# Nanobody variants against elongation factor P

The target is elongation factor P from Chloroflexota.

Target sequence: MILAGDLKRGVTIRLDGRLLRVTNTVYNKPGRGTATMTATLQDIETGSTNKKIFGAEEKLEDIYVEAENVEYLYADGDSLHFMNTQSYEQYEVPTSLFGEDIHYLKDAMQIQLRLYNGRAIDYVFPTTVSYKVKEAEVAVVGNTAGNVTKRVLTESGLSVVVPLFINEGDAIEVDTRDGSYVGRG

Starting nanobody, numbered sequentially along the chain: QVQLQESGGGLVQAGGSLRLSCTTSGFTFSRNLDSWFRQAPGEEREFVGAIFWYDGTPDYADSVKGRFTISRDNAKNTFYLQMNSLKTEDTAVYYCARFLFISRDSADVVWGQGTQVTVSS

Computed backbone of the complex, before any changes:
């Protein structure tokens, strides 16, 4: 059991017979009156998202989620394949779970999968990951005073705004939480 | 908000040295990249060098490697460009800049107003 006011991104709850993953929260505590939690909830089985407002002290059934440290192996159609490097247990995960975050994955990358009953329902990347620049964007921005950054594409397929001195073949460090450039790799 | 002010420009003889300062005001984030650029008359702005705030690692344009050194003094909110062995082709307006990379799709940059460096033969 968890209080709705304690909901955070990544928590999984059971509500009305459905497993729902919390994808966003907005906590509102007025100076007077009852605090509320607005949670964006994704149904794990259907992928549908909805917002629901709870009283902050409302009790919800939280679900125990196992964590597994895994290595990314390869993609195959609509599936991503991972292996626990100690047990060698393999996990097949739909690409839809990752969505646009698939571009953060690179060969042999170690991540954490979050599992319910052996099924991956969430993932955690390392906070900072080094990526090799595959190609630098040819200047598509006009002649402006702010023309001192450029877009690069990493070998993993990640598109990142970087300083002009970053070139093809360079390594860059990226914060996987927001995709921002944080330095040379 | 964030503001940058260059100082230390002037006239110097070839082979001489000059130290530029960029004083920053406003809040400093760990992901800031602090940089020097220069612009000669009729030319595009040229990267000179940069220093990453979070680990202090410097990077330099090839044309200035071995002659210029960037450093920071976090207590004074100031970073520096030490220019040695100056050449007449180093004559330019020098700008400091601070980059803040916000997401994979966006960055902000703040410029100083520039300081003139003139290297006489």
């Amino acid at each position: 059991m968890i209080l709705a006011g304690d909901l955070k991104r990544g928590v999984t709850i059971r509500l009305d017979g459905r497993l729902l993953r919390v994808t966003n929260t907005v906590y509102n505590k007025p100076g007077r009156g009852t605090a509320t939690m607005t949670a964006t909830l994704q149904d794990i089985e259907t992928g549908s998202t909805n917002k629901k407002i709870f009283g902050a002290e409302e009790k919800l059934e939280d679900i125990y989620v196992e964590a597994e440290n895994v290595e990314y192996l390869y993609a195959d159609g609509d599936s991503l394949h991972f292996m626990n490097t100690q047990s060698y247990e393999q996990y097949e995960v739909p690409t839809s779970l990752f969505g646009e975050d698939i571009h953060y994955l690179k060969d042999a990358m170690q991540i954490q999968l979050r599992l319910y009953n052996g099924r991956a329902i969430d993932y955690v990347f390392p906070t900072t990951v080094s990526y090799k620049v595959k190609e630098a964007e040819v200047a598509v921005v006009g002649n402006t005073a702010g023309n001192v950054t450029k877009r690069v594409l990493t070998e993993s397929g990640l598109s990142v705004v970087v300083p002009l001195f970053i070139n093809e073949g360079d390594a860059i460090e990226v914060d996987t939480r927001d995709g921002s450039y944080v330095g040379r790799g | 908000q964030v503001q940058l002010q260059e100082s230390g420009g002037g006239l110097v003889q070839a082979g001489g040295s000059l130290r530029l300062s960029c004083t920053t005001s406003g809040f400093t984030f760990s992901r800031n990249l602090d940089s020097w650029f220069r612009q000669a008359p009729g030319e595009e702005r040229e990267f000179v060098g940069a220093i990453f705030w979070y680990d202090g690692t410097p990077d330099y344009a090839d044309s200035v490697k071995g002659r210029f050194t960037i450093s920071r003094d976090n207590a004074k909110n100031t970073f520096y460009l030490q220019m040695n062995s100056l050449k007449t082709e180093d004559t330019a307006v020098y700008y400091c800049a601070r980059f803040l990379f916000i997401s994979r799709d966006s960055a902000d940059v703040v410029w100083g107003q520039g300081t003139q460096v003139t290297v006489s033969s």

All structures and binding effects here are computed predictions, not laboratory measurements.

## Small and charged residues in CDR2 and CDR3

Q: In the binder's CDR3, S103 grazes target D178, G179 and S180. What does the replacement S103T do?

A: The variant is predicted to bind more weakly, so the starting design remains the parent sequence, on which the next trial builds. No reliable pose emerges, but the added methyl group may crowd the target.

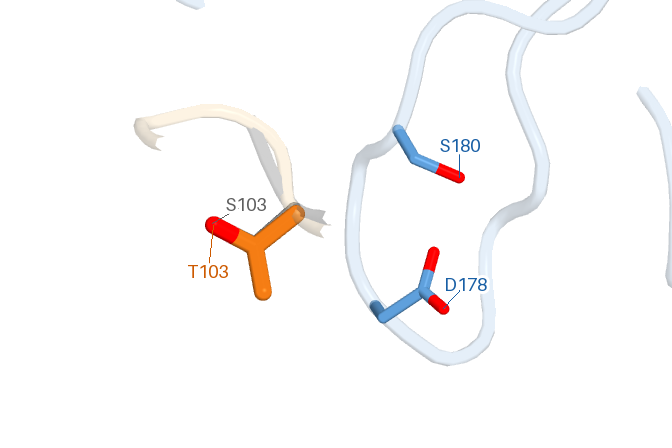
S103T beside target D178 and S180, with the old side chain gray, the new one orange and target residues blue. Throughout, dashed lines are the polar contacts of just the one model drawn; the discussion ignores those that don't recur across predictions.

Q: CDR2's A50 lightly touches target F165. How does A50W fare?

A: It is predicted to bind far more weakly and is dropped. Its placement is uncertain; probably tryptophan needs more room than this site offers.

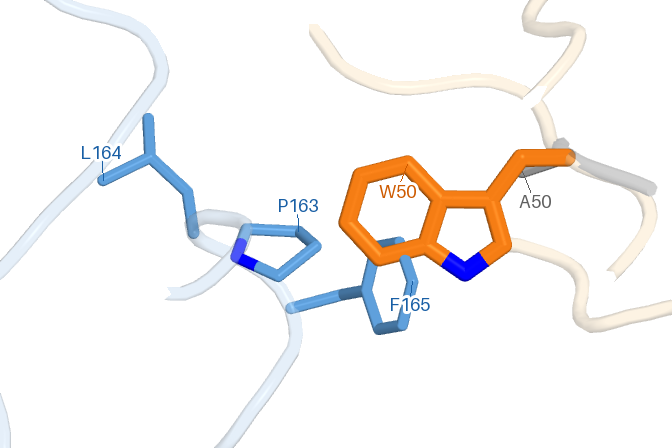
A50W laid onto the parent's pose, with target P163, L164 and F165.

Q: D105 in CDR3 forms a salt bridge with target R151. What follows from D105Y?

A: Predicted binding is weaker, so aspartate stays. The new contacts are unresolved, but neutral tyrosine cannot form that salt bridge, a likely cost.

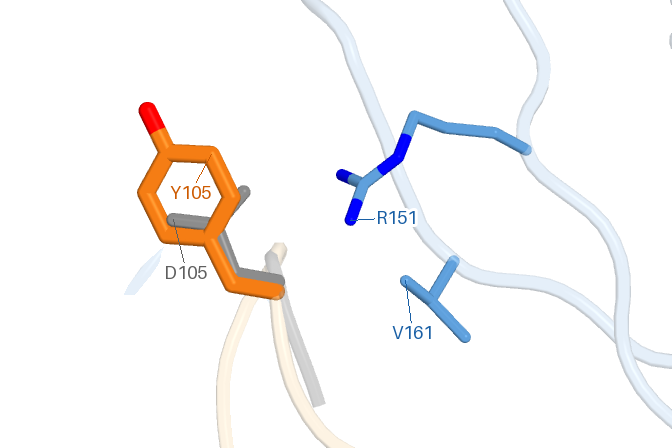
D105Y with target R151 and V161.

Q: CDR3's A107 brushes target T149 and V161. What happens with A107K?

A: This variant is expected to bind far more weakly and is set aside. It has no dependable pose, though a long, charged side chain plausibly fits poorly against these uncharged neighbours.

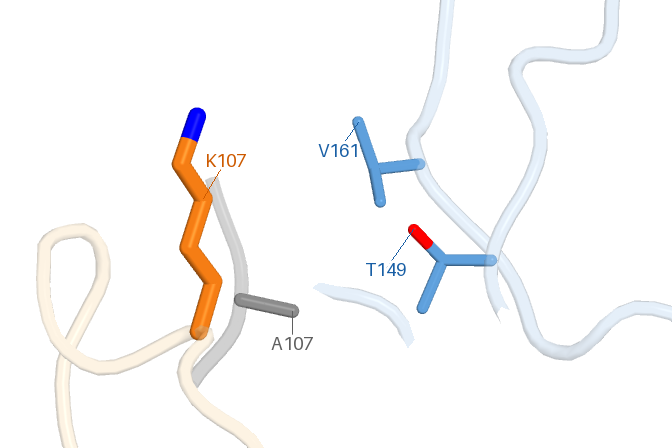
A107K overlaid on the parent's pose, with target T149 and V161.

## CDR3 along the target's strands

Q: Binder F101 rests against target T149, V161, V162, P163 and Y181. Binder R104 contacts target V160 and G179, and forms backbone-to-backbone hydrogen bonds with V161, D178 and G179. What does F101Y+R104Q do?

A: The pair is predicted to bind far more weakly, and neither replacement is kept. With the pose uncertain, either a hydroxyl in a largely nonpolar site or the lost positive charge could be responsible.

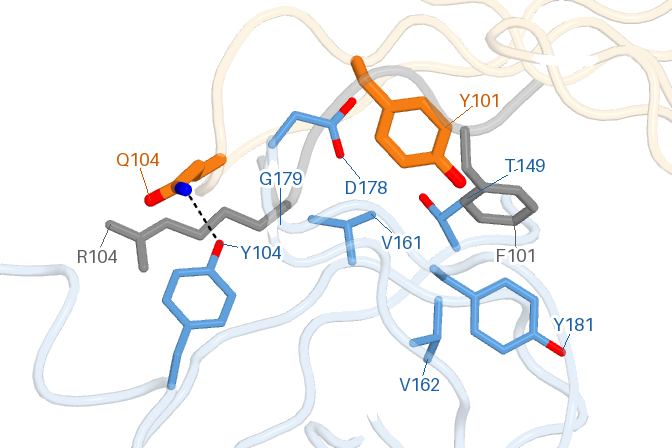
F101Y+R104Q with target residues including V161, D178 and Y181.

Q: And F101I alone, replacing the ring that lies on that same patch?

A: Modelled binding is far weaker, so phenylalanine stays. New contacts cannot be assigned, but the result suggests that hydrophobicity is insufficient: branched isoleucine lacks the ring's broad, flat face.

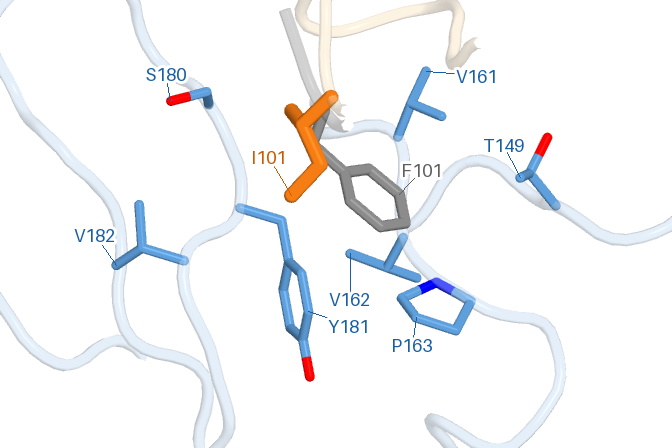
F101I laid onto the parent's pose, with target residues including V161, P163 and Y181.

Q: Back at binder A107, just touching target T149 and V161, what comes of A107T?

A: It is predicted to bind far more weakly and is discarded. Its pose is unsettled, but losses with both threonine and lysine suggest little room beyond alanine's methyl group.

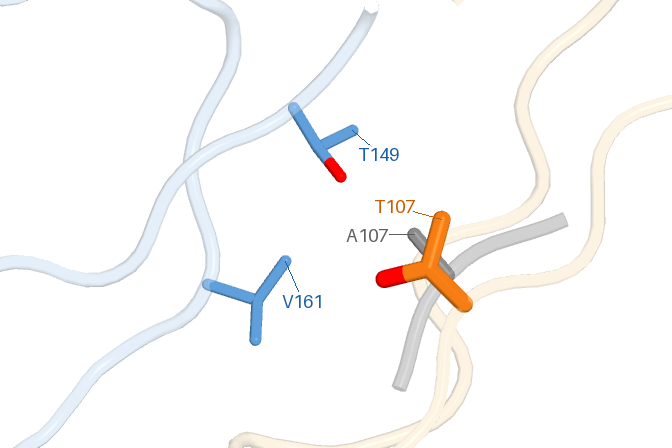
A107T with target T149 and V161.

Q: F101L+R104Q changes the binder's ring beside target P163 and its arginine beside target G179. What is the effect?

A: Far weaker binding is predicted, and the parent sequence stands. There is no trustworthy pose. Leucine may cover the patch poorly, but its effect cannot be separated from glutamine's.

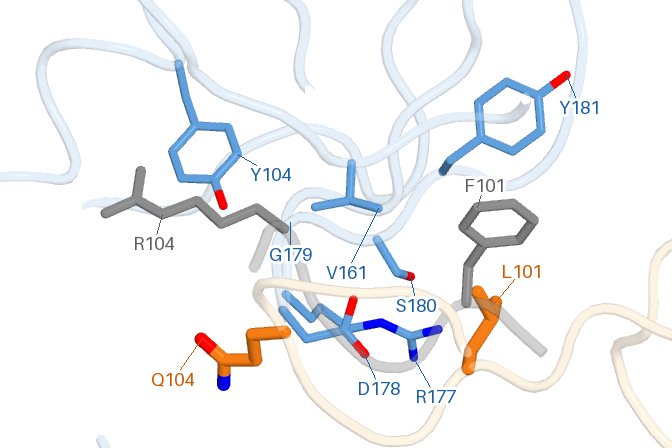
F101L+R104Q overlaid on the parent's pose, with target residues including V161, G179 and Y181.

Q: What if those same two contact positions both receive new rings, through F101W+R104H?

A: This variant is also predicted to bind far more weakly and is dropped. Its placement is unclear; tryptophan's bulk, the loss of arginine or both could contribute.

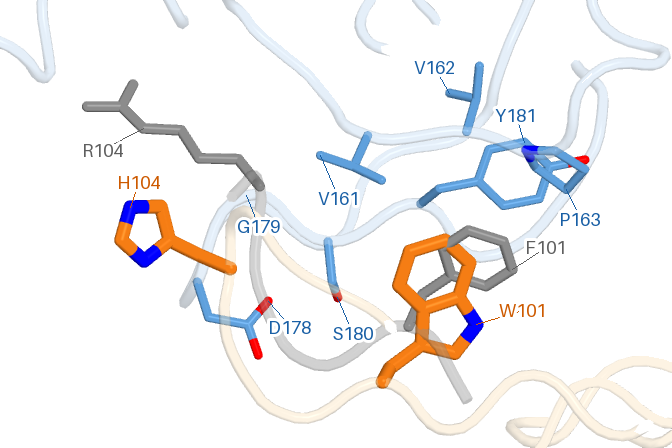
F101W+R104H with target residues including V161, P163, D178 and Y181.

## CDR2 near target G183

Q: Binder F52 lies against target F165, Y181 and G183. What does F52D do?

A: The variant is predicted to bind far more tightly and becomes the parent sequence. D52 only grazes target V182 and G183, while binder A50 now settles against target F165. Aspartate's own contacts hardly explain the gain. Perhaps removing the bulky ring lets its neighbours sit closer.

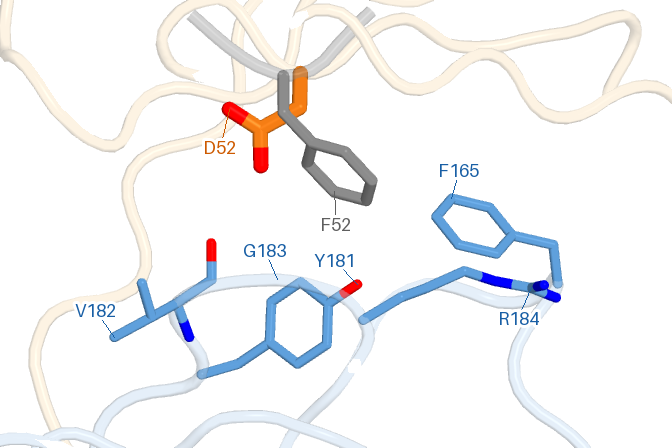
F52D with target F165, Y181, V182, G183 and R184.

## Across CDR3 and CDR2

Q: In CDR3, S103 skims target D178, G179 and S180, while D108 has no lasting target contact. How does S103N+D108H compare?

A: Predicted binding is essentially unchanged, and the pair is not adopted. N103 rests against target D178, and H108 brushes target T144. These added contacts may be worth little, or the two effects may cancel.

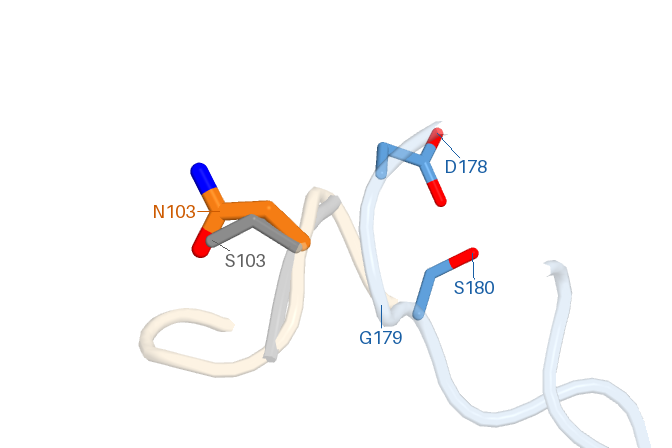
S103N with target D178, G179 and S180.

Q: CDR3's F99 leans on target V148 and T149, and binder F101 covers the patch around target P163. What about F99M+F101W?

A: The variant is predicted to bind more weakly, so both phenylalanines stay. W101 keeps the old ring's partners, but M99 reaches only target V148, and binder framework residue F47 loses contact with target F165. Poorer packing is a plausible cause, though neither replacement can be singled out.

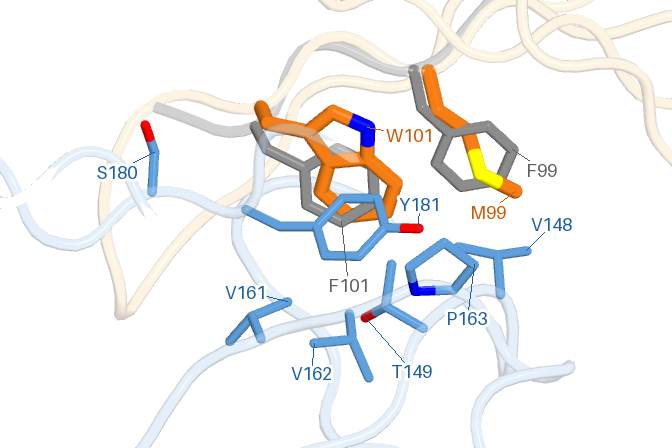
F99M+F101W with target residues including V148, T149, P163 and Y181.

Q: T57 in CDR2 makes no persistent contact with the target. Does T57S matter?

A: It is expected to bind about as tightly, and threonine is retained. Serine also makes no steady contact, so the methyl group appears unimportant here.

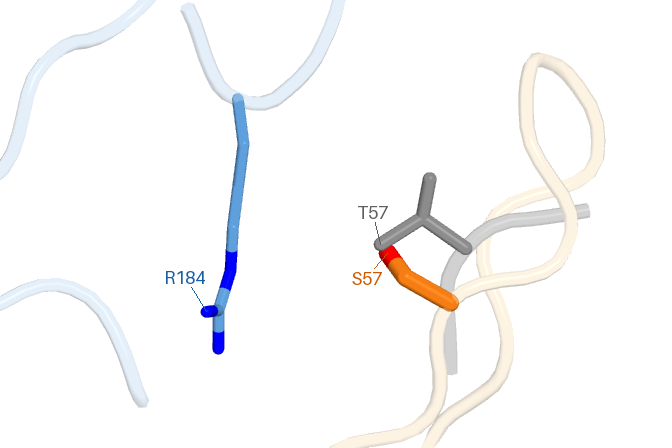
T57S with target R184.

Q: Binder R104 touches target G179 and hydrogen-bonds through its backbone to target V161, D178 and G179. What does R104L do alone?

A: Weaker binding is predicted, and arginine stays. Leucine preserves those interactions and adds packing against target L158 and V160, so the contacts do not explain the loss. Arginine's charge may help near acidic target D178.

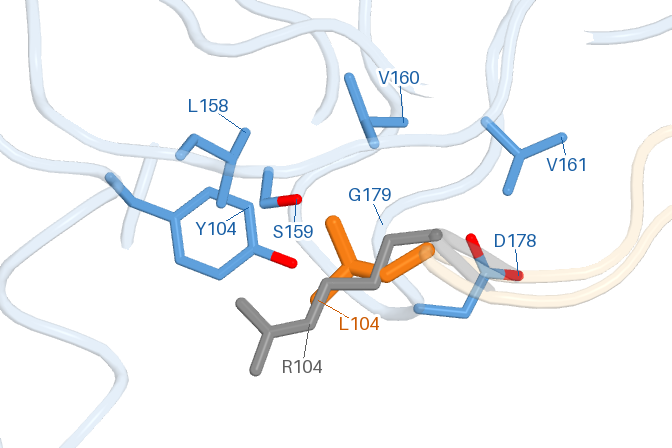
R104L with target residues including L158, V160, D178 and G179.

Q: In CDR2, Y54 has no steady target partner, while D59 touches target F165 and forms a salt bridge with target R184. What results from Y54R+D59P?

A: The variant is predicted to bind more tightly, and both replacements enter the parent sequence. R54 forms a salt bridge with target E173 and a hydrogen bond to the backbone of target R184. P59 lies against target F165 and R184.

Nearby, binder W53 now touches target V182 and hydrogen-bonds to its backbone, and binder T57 gains a backbone hydrogen bond to target R184. Binder R31 loses packing against target D175 but keeps their salt bridge. The new interactions probably outweigh those surrendered, though the credit belongs to the pair.

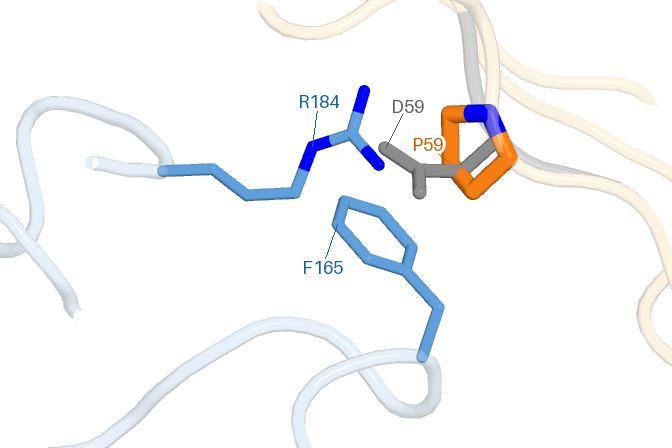
D59P with target F165 and R184.

## The whole interface

The highest-ranked design carries F52D+Y54R+D59P and is predicted to bind far more tightly than the start, with a confidently modelled interface.

Final sequence: QVQLQESGGGLVQAGGSLRLSCTTSGFTFSRNLDSWFRQAPGEEREFVGAIDWRDGTPPYADSVKGRFTISRDNAKNTFYLQMNSLKTEDTAVYYCARFLFISRDSADVVWGQGTQVTVSS

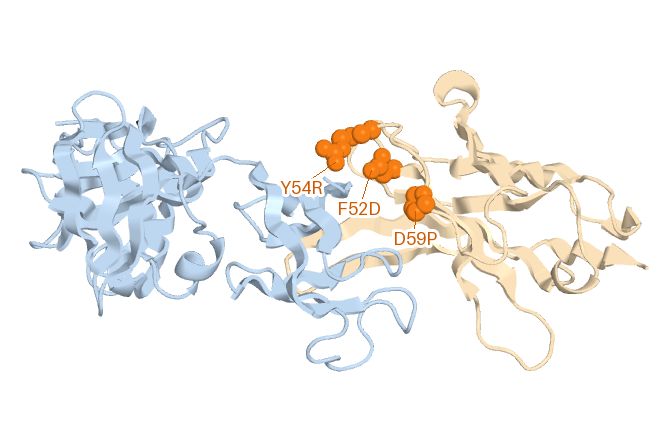
The final complex, with the target pale blue, the binder pale orange and side chains differing from the start as orange spheres.

The predictions favor hydrophobic coverage of the target: binder F101 on the patch around target P163 and Y181; binder L33, F47, A50 and P59 around target F165; and binder F37, F99 and W111 around target V148. Complementary charges accompany this packing, with binder R31, R54 and D105 pairing with target D175, E173 and R151, respectively. Binder R104 supplies backbone hydrogen bonds and is preferred over leucine.

In the binder, the predictions also favor alanine at 50 and 107, aspartate over phenylalanine at 52, and R54 together with P59. They argue against enlarging those alanines, exchanging the F101 ring for isoleucine, placing threonine at 103 or giving up the D105 salt bridge. On this surface, extra contacts alone do not ensure tighter predicted binding.